# A minibinder against a Devosia DUF4136 domain-containing protein

The starting design was a 79-residue minibinder that rested its first and third helices against a DUF4136 domain-containing protein from Devosia. All structures and binding effects here are model predictions, and experiments might show something different.

Target sequence: MRTIAPLFALALLVLPATAQETWSAYENPAFNYAVDIPPGFEGQGAEANGSGETFLFDGRVGRLKIWAAPLGASGFETESYGQLASDMASGWGVTERSTTPTWATWSGAKKDRVLKEHMIALCDGKAYAALRFDYAQTDRSKFDPLVDQLVASLKADC

Starting binder sequence: QDDDGSSIFQFFFYKFQEAKEISSPDDLKKIIEFVKEFFDEYVENGGYYDDYNDDDREFFSEFYKLIIRELEKRLKKRQ

Backbone model:
Amino acid sequence: MRTIAPLFALALLVLPATAQETWSAYENPAFNYAVDIPPGFEGQGAEANGSGETFLFDGRVGRLKIWAAPLGASGFETESYGQLASDMASGWGVTERSTTPTWATWSGAKKDRVLKEHMIALCDGKAYAALRFDYAQTDRSKFDPLVDQLVASLKADC
Amino acid sequence: QDDDGSSIFQFFFYKFQEAKEISSPDDLKKIIEFVKEFFDEYVENGGYYDDYNDDDREFFSEFYKLIIRELEKRLKKRQ
């Protein structure tokens, strides 16, 4: 009787750990919202009031600002119209705008920059959260693909 | 007045922000009347309208309605 030990050549394929660029979670407990931060965006430090943070890609090539603020008595829709009006007044060519009682979004172009802003009402109706993403028009191929996922990731933590 | 690219949106936005700090009912009434008169003169009667497309005019009318509604609601609270 001879048992030849089966040589299981364990071809553990060392799949290259594809360094898949992964998004990281940003959670804000002061205002109860969350958003996902694209890979390569480096935080510049929390805002002093705990409302959010600015993230930069490669210094200043891409800029992502995340924040929240109280609505006061004016309500979400009035606040979102006011911010959109401020961008129009600052010379942004605004496109693809939608404003609703509970969320707002718009795209913009000004000189050599493009902009995306998205706002959501927070669960208690007393605050909003927002993101503002701007980058050079020459970098659209790099950053345009991130926009929809970024916008979709901004959520109230109810 | 100047040619720095200032727009009717900047004017309304600044008046809305200014009105947020107003507590007196008489001063709120004055701001409401001023905003209505400015809108009539510069938006409906053709002042700055030629500088804006139809989408911008629609947005501006919607923003004006929101501002007036908010200011009138604030005035009711003070009376």
């Amino acid at each position: 009787m001879r048992t030849i030990a089966p040589l299981f050549a364990l071809a553990l394929l060392v799949l290259p750990a594809t360094a898949q660029e992964t998004w990281s979670a940003y959670e804000n407990p002061a205002f109860n919202y969350a958003v996902d931060i694209p890979p390569g965006f480096e935080g510049q430090g929390a805002e002093a009031n705990g409302s959010g943070e600015t993230f930069l890609f490669d210094g200043r090539v891409g800029r992502l600002k995340i924040w929240a603020a109280p609505l006061g008595a004016s309500g979400f829709e009035t606040e979102s119209y006011g911010q959109l009006a401020s961008d129009m007044a600052s010379g942004w060519g605004v496109t693809e705008r939608s404003t609703t009682p509970t969320w707002a979004t718009w795209s913009g172009a000004k000189k050599d920059r493009v902009l995306k802003e998205h706002m959501i009402a927070l669960c208690d109706g007393k605050a909003y959260a927002a993101l503002r993403f701007d980058y050079a028009q020459t970098d659209r191929s790099k950053f345009d693909p991130l926009v929809d996922q970024l916008v979709a990731s901004l959520k109230a933590d109810c | 007045q100047d040619d720095d690219g200032s727009s009717i949106f900047q004017f309304f936005f600044y008046k809305f922000q200014e009105a947020k700090e107003i507590s007196s009912p008489d001063d709120l009434k004055k701001i409401i009347e001023f905003v209505k008169e400015f809108f009539d003169e510069y938006v409906e009667n053709g002042g700055y309208y030629d500088d804006y497309n139809d989408d911008d005019r629609e947005f501006f009318s919607e923003f004006y309605k929101l501002i007036i509604r908010e200011l009138e609601k604030r005035l009711k609270k003070r009376q």

The site was mainly a target helix spanning Glu77 to Ala89. Binder helix 1 laid Phe9, Gln10, Phe13 and Phe16 along it, and binder Lys20 formed a salt bridge with target Glu79. Binder helix 3 contributed Asp56, Phe59, Glu62, Phe63, Leu66 and Glu70, mostly around target Tyr81. Each variant was made from the running best, and all mutations were in the binder.

## p.Phe63Met

Phe63, in binder helix 3, lay against target Tyr81, Gly82 and Ala85. Per the model, binding after p.Phe63Met moved downward, and the starting design remained the running best. The variant could not be placed reliably on the target. Glycine and alanine leave a shallow surface beside the tyrosine, which a flat, rigid ring probably covered better than a flexible methionine.

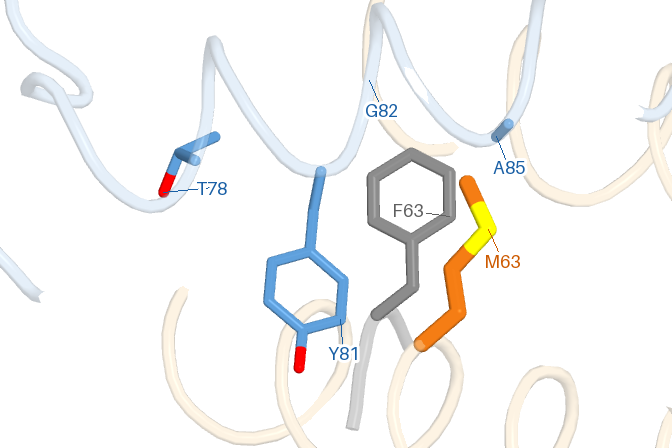
Close-up of p.Phe63Met with target Thr78, Tyr81, Gly82 and Ala85, showing the old side chain in gray, the new one in orange and target residues in blue. The close-ups each come from a single predicted structure, whose polar contacts are dashed; the text counts only contacts that most of the models share.

## p.Glu70Phe + p.Lys73Arg

Further along helix 3, Glu70 touched target Ser74, while Lys73 had no steady partner. Once both mutations were introduced, the design became a tighter binder in the prediction and took over as the running best.

Phe70 covered target Ala73 and Ser74, Arg73 grazed that alanine, and binder Phe16 also reached the serine. Covering this small, uncharged loop patch with a ring plausibly helped, though neither mutation was tested alone. The gain came despite lost contacts, including the hydrogen bond from binder Glu62 to target Tyr81.

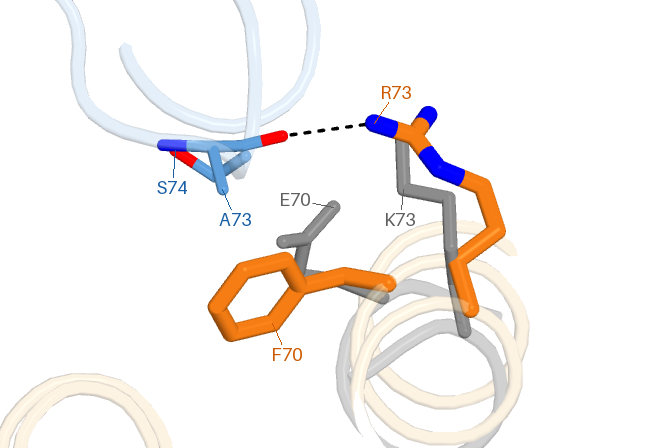
Close-up of p.Glu70Phe + p.Lys73Arg with target Ala73 and Ser74.

## p.Phe59Met + p.Phe63Asn + p.Leu66Tyr

All three helix 3 residues touched target Tyr81. Phe59 also met target Leu84, Ala85 and Met88, Phe63 met Gly82 and Ala85, and Leu66 met Glu77 and Thr78. Of the two, the running best and this variant, neither was predicted to be the better binder, so the running best stayed.

The binder adopted a different pose. Met59 touched target Gly93, Asn63 hydrogen-bonded to the backbone of target Met88 and Trp92, and Tyr66 lay on target Leu84, Ala85, Met88 and Arg97. The tie therefore did not show that these side chains suited the original pose.

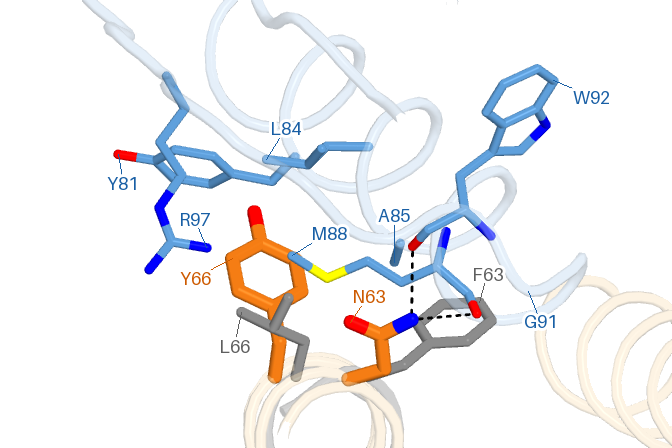
Close-up of p.Leu66Tyr and p.Phe63Asn, with the old binder laid onto the new pose, near target Tyr81, Leu84, Ala85, Met88, Gly91, Trp92 and Arg97.

## p.Phe16Trp + p.Phe59Asn

Phe16, in helix 1, contacted target Ser74 and Thr78, and Phe59 covered target Tyr81, Leu84, Ala85 and Met88. The variant's predicted affinity sank far below that of the running best, and it was dropped. No dependable binding pose emerged. A small polar asparagine would cover that hydrophobic patch poorly, and tryptophan may have crowded position 16, but the effects could not be separated.

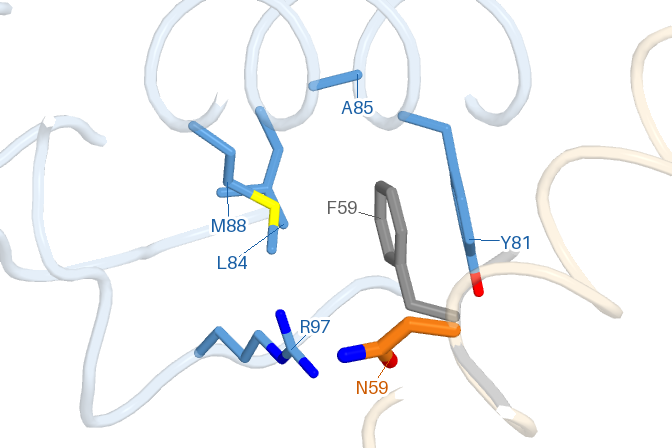
Close-up of p.Phe59Asn, with the variant laid onto the earlier design's pose, near target Tyr81, Leu84, Ala85, Met88 and Arg97.

## p.Gln10Trp + p.Phe70Leu

These residues sat at opposite ends of the site, Gln10 on target Ala89 and Phe70 on target Ala73 and Ser74. It seemed from the modelling that the variant bound much less strongly than the running best, which was kept. Its placement was uncertain. Leucine may have lacked the ring's reach over the loop, or tryptophan may have been too bulky beside Ala89.

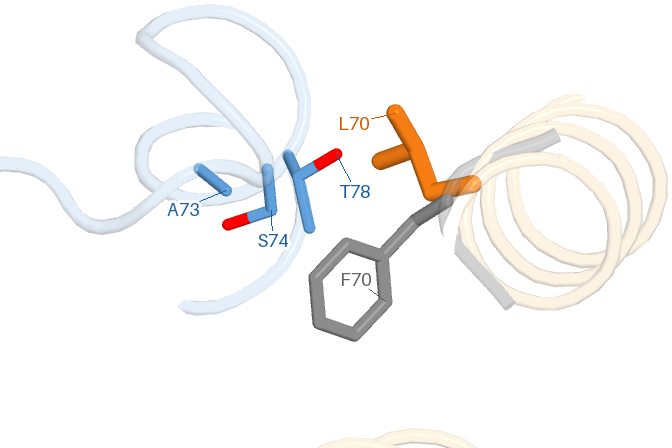
Close-up of p.Phe70Leu with target Ala73, Ser74 and Thr78.

## p.Phe16His + p.Asp55Trp + p.Phe59Met

Phe16 lay on target Ser74 and Thr78, Asp55 in helix 3 made a backbone hydrogen bond with target Arg97, and Phe59 covered the patch around target Leu84. Computed binding moved sharply downward, and none of the mutations was retained. The model found no convincing arrangement for the complex. Replacing two phenyl rings and removing an acid near an arginine could each have contributed.

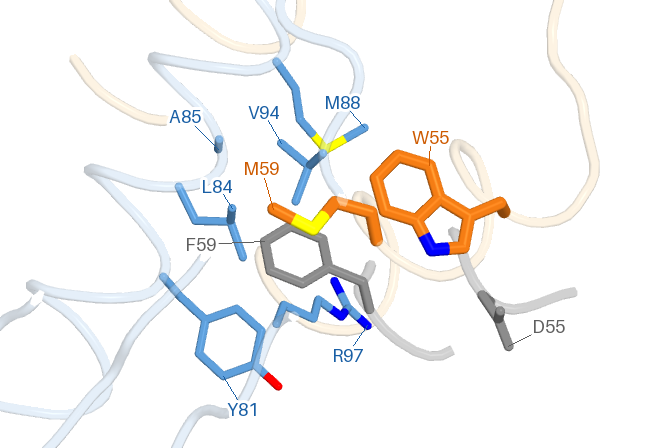
Close-up of p.Phe59Met and p.Asp55Trp with target Tyr81, Leu84, Ala85, Met88, Val94 and Arg97.

## p.Gln1Asp + p.Ser6Glu + p.Phe13Val + p.Ser23Thr

Phe13, in helix 1, touched target Gly82 and Ser86, whereas the other three residues sat in loops without steady target contact. With these mutations, the design became a tighter predicted binder and the new running best.

Val13 lay against target Ala85 and Ser86, and the loop residues still made no contact. A compact side chain may have let the helices fit together more comfortably, although valine's contribution was not isolated.

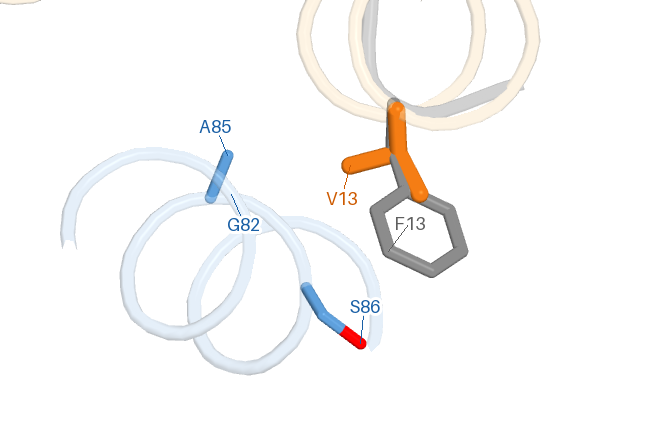
Close-up of p.Phe13Val with target Gly82, Ala85 and Ser86.

## p.Asp55Leu

Asp55 held the backbone hydrogen bond with target Arg97. Of the two designs, the better predicted binder was the running best, so aspartate stayed. Leu55 only brushed target Thr95 and Arg97, and neighbouring binder Asp56 lost a salt bridge to that arginine. Leucine apparently disturbed a polar arrangement while gaining little hydrophobic contact.

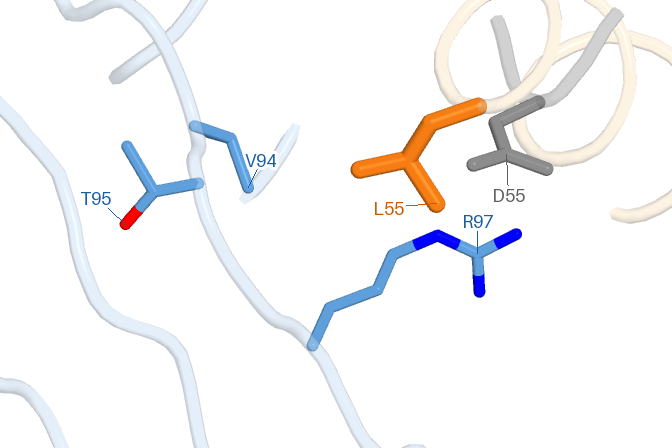
Close-up of p.Asp55Leu with target Val94, Thr95 and Arg97.

## p.Phe63Lys + p.Phe70Lys

Phe63 covered target Tyr81, Gly82 and Ala85, and Phe70 covered target Ala73 and Ser74. The variant's modelled affinity fell far below that of the running best, and it was set aside. No trustworthy pose was obtained. Both lysines probably brought charge to uncharged surfaces while giving up the rings' broad coverage.

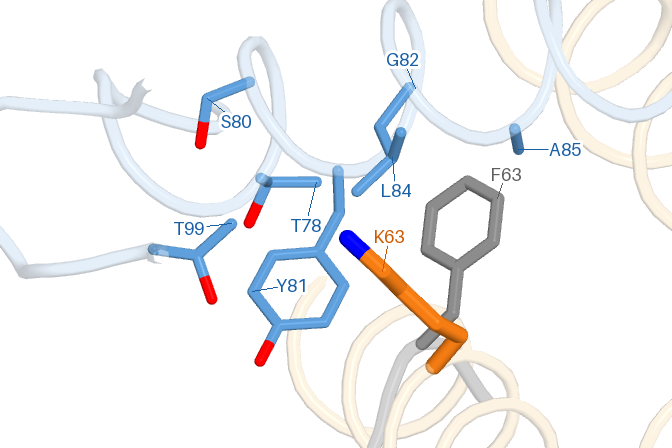
Close-up of p.Phe63Lys, with the variant laid onto the earlier design's pose, near target Thr78, Ser80, Tyr81, Gly82, Leu84, Ala85 and Thr99.

## p.Phe34Glu

Phe34, in binder helix 2, had no steady contact with the target. The variant appeared in the prediction to bind more strongly than the running best, and replaced it. Glu34 did not touch the target either, so the contacts did not explain the gain. An effect on the binder's own fold or surface charge was possible.

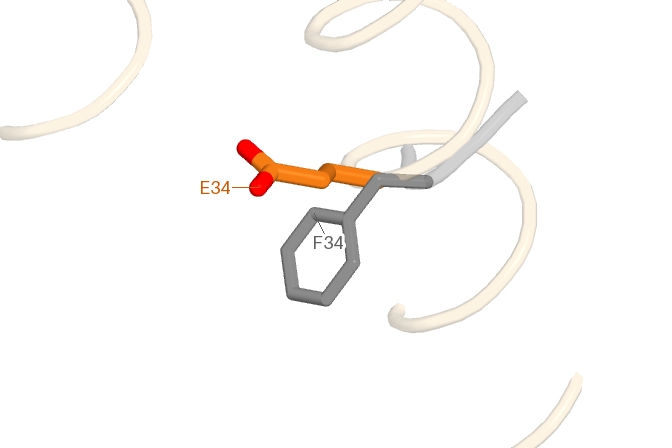
Close-up of p.Phe34Glu, with no target residue near enough to be drawn.

## p.Lys15Ala + p.Asp56Gln + p.Phe59Ile

Lys15, in helix 1, had no steady partner, Asp56 formed a salt bridge with target Arg97, and Phe59 lay on target Tyr81, Leu84, Ala85 and Met88. Per the model, binding moved steeply downward, leaving the running best in place.

Ala15 made no contact, Gln56 touched target Met88, and Ile59 reached Arg97 but lost Ala85. Binder Glu58 took over the salt bridge, while Asp55 lost its hydrogen bond. Branched isoleucine may have filled the patch less well than a ring, though the accompanying mutations left this uncertain.

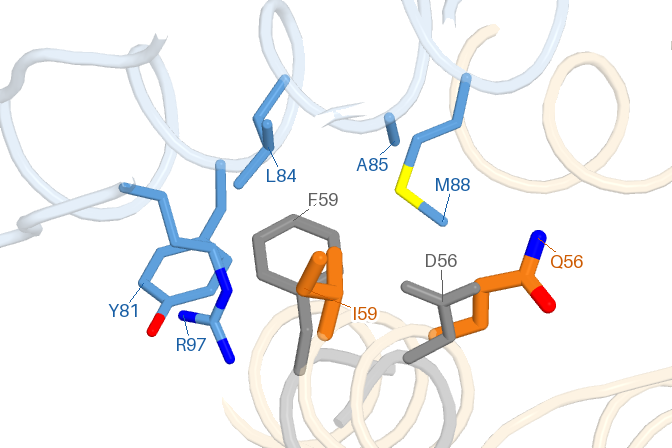
Close-up of p.Phe59Ile and p.Asp56Gln with target Tyr81, Leu84, Ala85, Met88 and Arg97.

## p.Phe16Tyr + p.Arg74Lys

Phe16 by now contacted target Ser74, Thr78, Glu79 and Gly82, while binder Arg74, in helix 3, had no steady partner. Once the pair was introduced, the design was predicted to bind more tightly, and it became the running best.

Tyr16 kept the ring's contacts and added hydrogen bonds to target Ser74 and Glu79. Lys74 made no contact, and binder Asp55 lost its hydrogen bond. The hydroxyl was the likeliest source of the gain, since it suited this polar edge of the site.

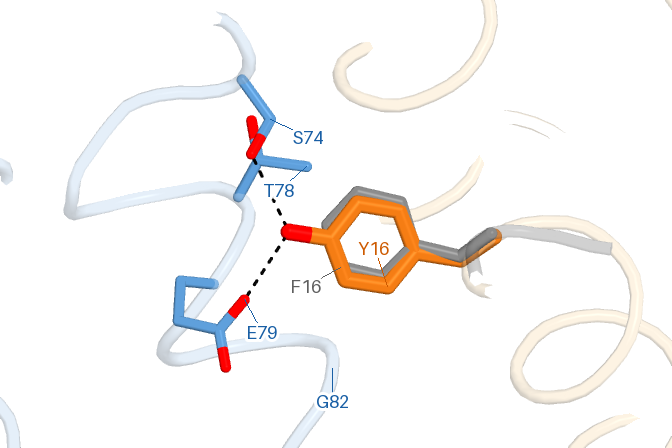
Close-up of p.Phe16Tyr with target Ser74, Thr78, Glu79 and Gly82.

## p.Gln10Asp + p.Tyr16Phe

Gln10 rested on target Ala89, and Tyr16 hydrogen-bonded to target Ser74 and Glu79. Between this variant and the running best, the model favored the running best, which was retained. Phe16 preserved the packing without the hydrogen bonds, and the shorter Asp10 hardly reached Ala89. This supported a role for the hydroxyl, although position 10 may have shared the cost.

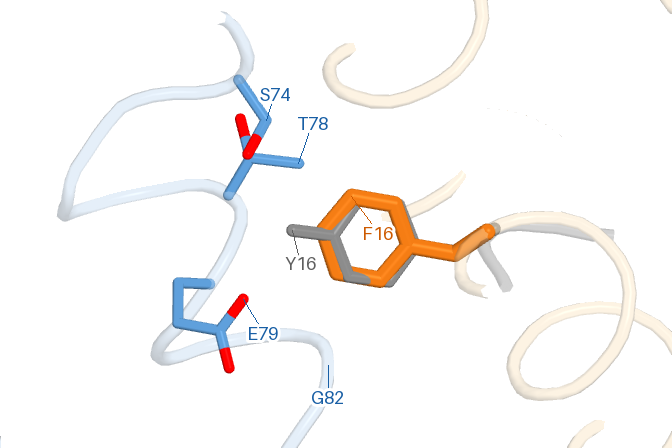
Close-up of p.Tyr16Phe with target Ser74, Thr78, Glu79 and Gly82.

## p.Glu62Met

Glu62, in helix 3, leaned on target Tyr81. The variant's predicted affinity stayed roughly level with the running best, and it was not adopted. Met62 touched the same tyrosine, suggesting that a long side chain sufficed here with or without a charge.

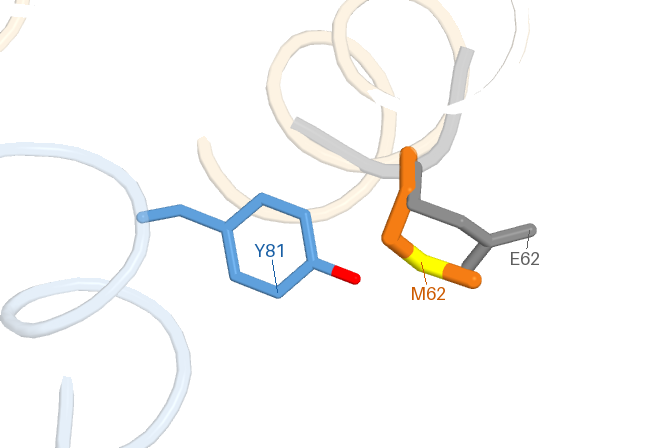
Close-up of p.Glu62Met with target Tyr81.

## p.Glu21Lys + p.Ile31Leu + p.Glu44Val

Glu21 in helix 1, and Ile31 and Glu44 in helix 2, all lacked steady target contacts. The modelling suggested that the variant bound more strongly than the running best, and it was carried forward.

None of the new residues touched the target. Binder Asp55 regained its backbone hydrogen bond with target Arg97, while binder Phe59 lost contact with target Met88. These small shifts did not clearly account for the improvement.

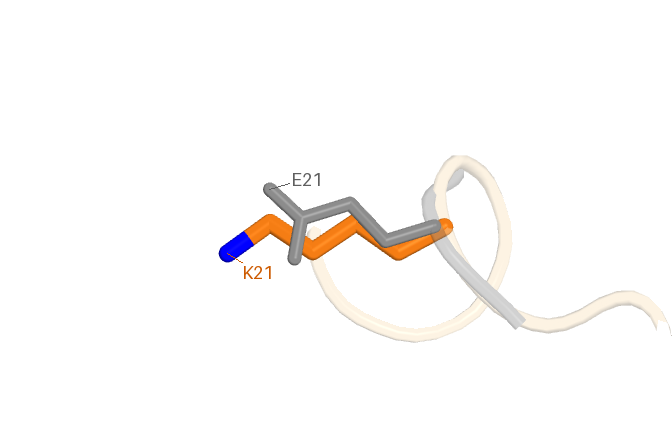
Close-up of p.Glu21Lys, with no target residue near enough to be drawn.

## p.Phe9Ile + p.Phe39His + p.Tyr52Leu

Phe9, in helix 1, covered target Ala85, Met88 and Ala89. Phe39 in helix 2 and Tyr52 in a loop had no steady partners on the target. Computed binding moved neither up nor down appreciably, and the running best stood.

Ile9 reached the same target residues, so this position seemed to need hydrophobic bulk more than a ring. Binder Phe59 regained target Met88, and binder Asp55 lost its hydrogen bond.

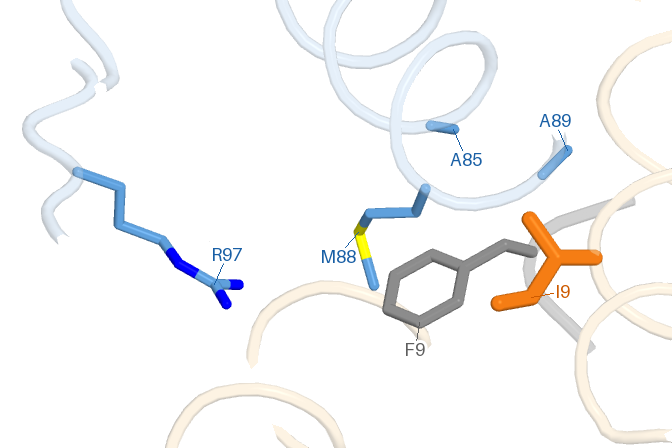
Close-up of p.Phe9Ile with target Ala85, Met88, Ala89 and Arg97.

## p.Asp56Gln + p.Arg69Lys

Asp56 paired with target Arg97, while Arg69, also in helix 3, had no steady partner. With both mutations, the design was predicted to be neither a tighter nor a weaker binder, and the running best was unchanged.

Neither new residue contacted the target, but binder Asp55 took up the salt bridge, probably compensating. This tolerance of Gln56 pointed toward Ile59 as the more likely problem in p.Lys15Ala + p.Asp56Gln + p.Phe59Ile.

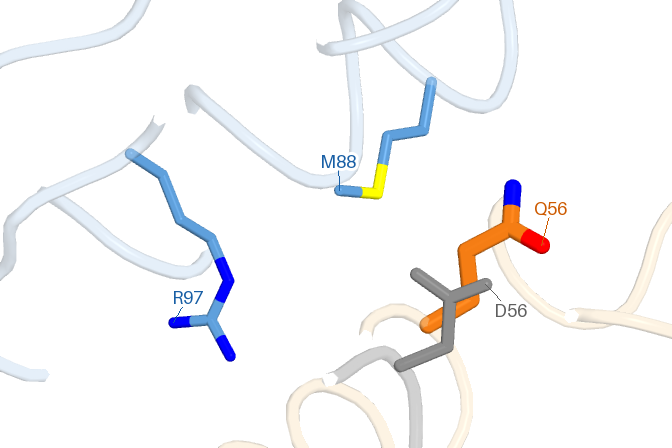
Close-up of p.Asp56Gln with target Met88 and Arg97.

## p.Gln10Pro + p.Lys20Arg + p.Phe70Glu + p.Arg73Glu

Gln10 touched target Ala89, Lys20 paired with target Glu79, Phe70 covered target Ala73 and Ser74, and Arg73 skimmed the same loop. Of the two designs, the running best was by far the better predicted binder, and it was kept.

Pro10 still met Ala89 and Arg20 kept the salt bridge. Glu70 touched target Ser74 and Thr78 but left Ala73, and Glu73 made no contact. Binder Val13, Tyr16 and Leu66 also lost some packing. The missing ring, new acids near an acidic stretch of the target, and proline within a helix were all plausible causes.

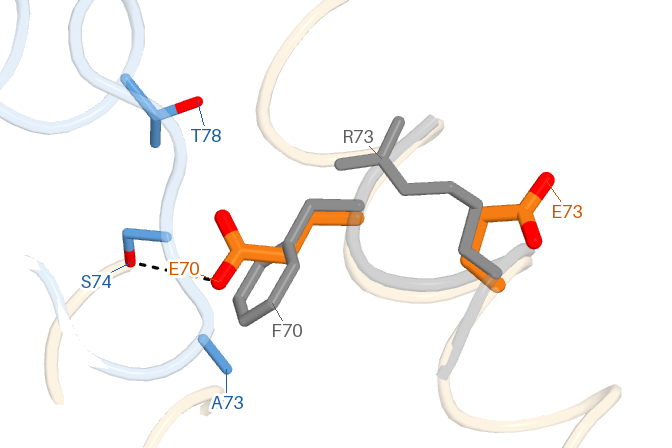
Close-up of p.Phe70Glu and p.Arg73Glu with target Ala73, Ser74 and Thr78.

## The resulting design

The overall best was the p.Glu21Lys + p.Ile31Leu + p.Glu44Val variant. It also carried p.Gln1Asp, p.Ser6Glu, p.Phe13Val, p.Phe16Tyr, p.Ser23Thr, p.Phe34Glu, p.Glu70Phe, p.Lys73Arg and p.Arg74Lys. It was predicted to bind far better than the starting design, with a confidently modelled interface.

Final binder sequence: DDDDGESIFQFFVYKYQEAKKITSPDDLKKLIEEVKEFFDEYVVNGGYYDDYNDDDREFFSEFYKLIIRFLERKLKKRQ

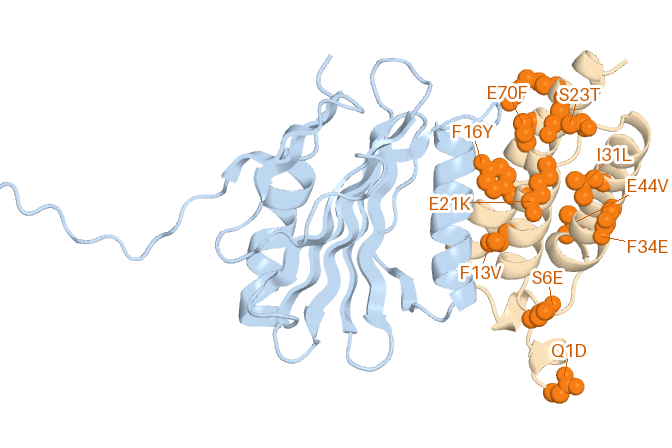
The whole final complex, with the target in pale blue, the binder in pale orange and side chains that differ from the start as orange spheres.

## What the target wanted from a binder

The predictions favored a hydrophobic face on helix 3, with Phe59, Phe63 and Leu66 around target Tyr81 and Phe70 over the target's Ala73–Ser74 loop. Only position 63 was tested alone, but every variant replacing one of these phenylalanines fared worse, apart from one that changed pose.

On helix 1, they favored a hydrophobic residue at 9, compact valine at 13, and tyrosine at 16 to hydrogen-bond with target Ser74 and Glu79. Charged partners belonged at the edges, with a basic residue at binder position 20 for target Glu79 and an acid at 55 or 56 for target Arg97. Position 62 accepted glutamate or methionine, and some gains came from positions outside the interface for unclear reasons.

The predictions argued against methionine at 63, leucine at 55, and small or charged replacements for the helix 3 rings in this pose. Tryptophan, aspartate and proline at 10, and tryptophan or histidine at 16, were also best avoided, though each appeared only alongside other mutations.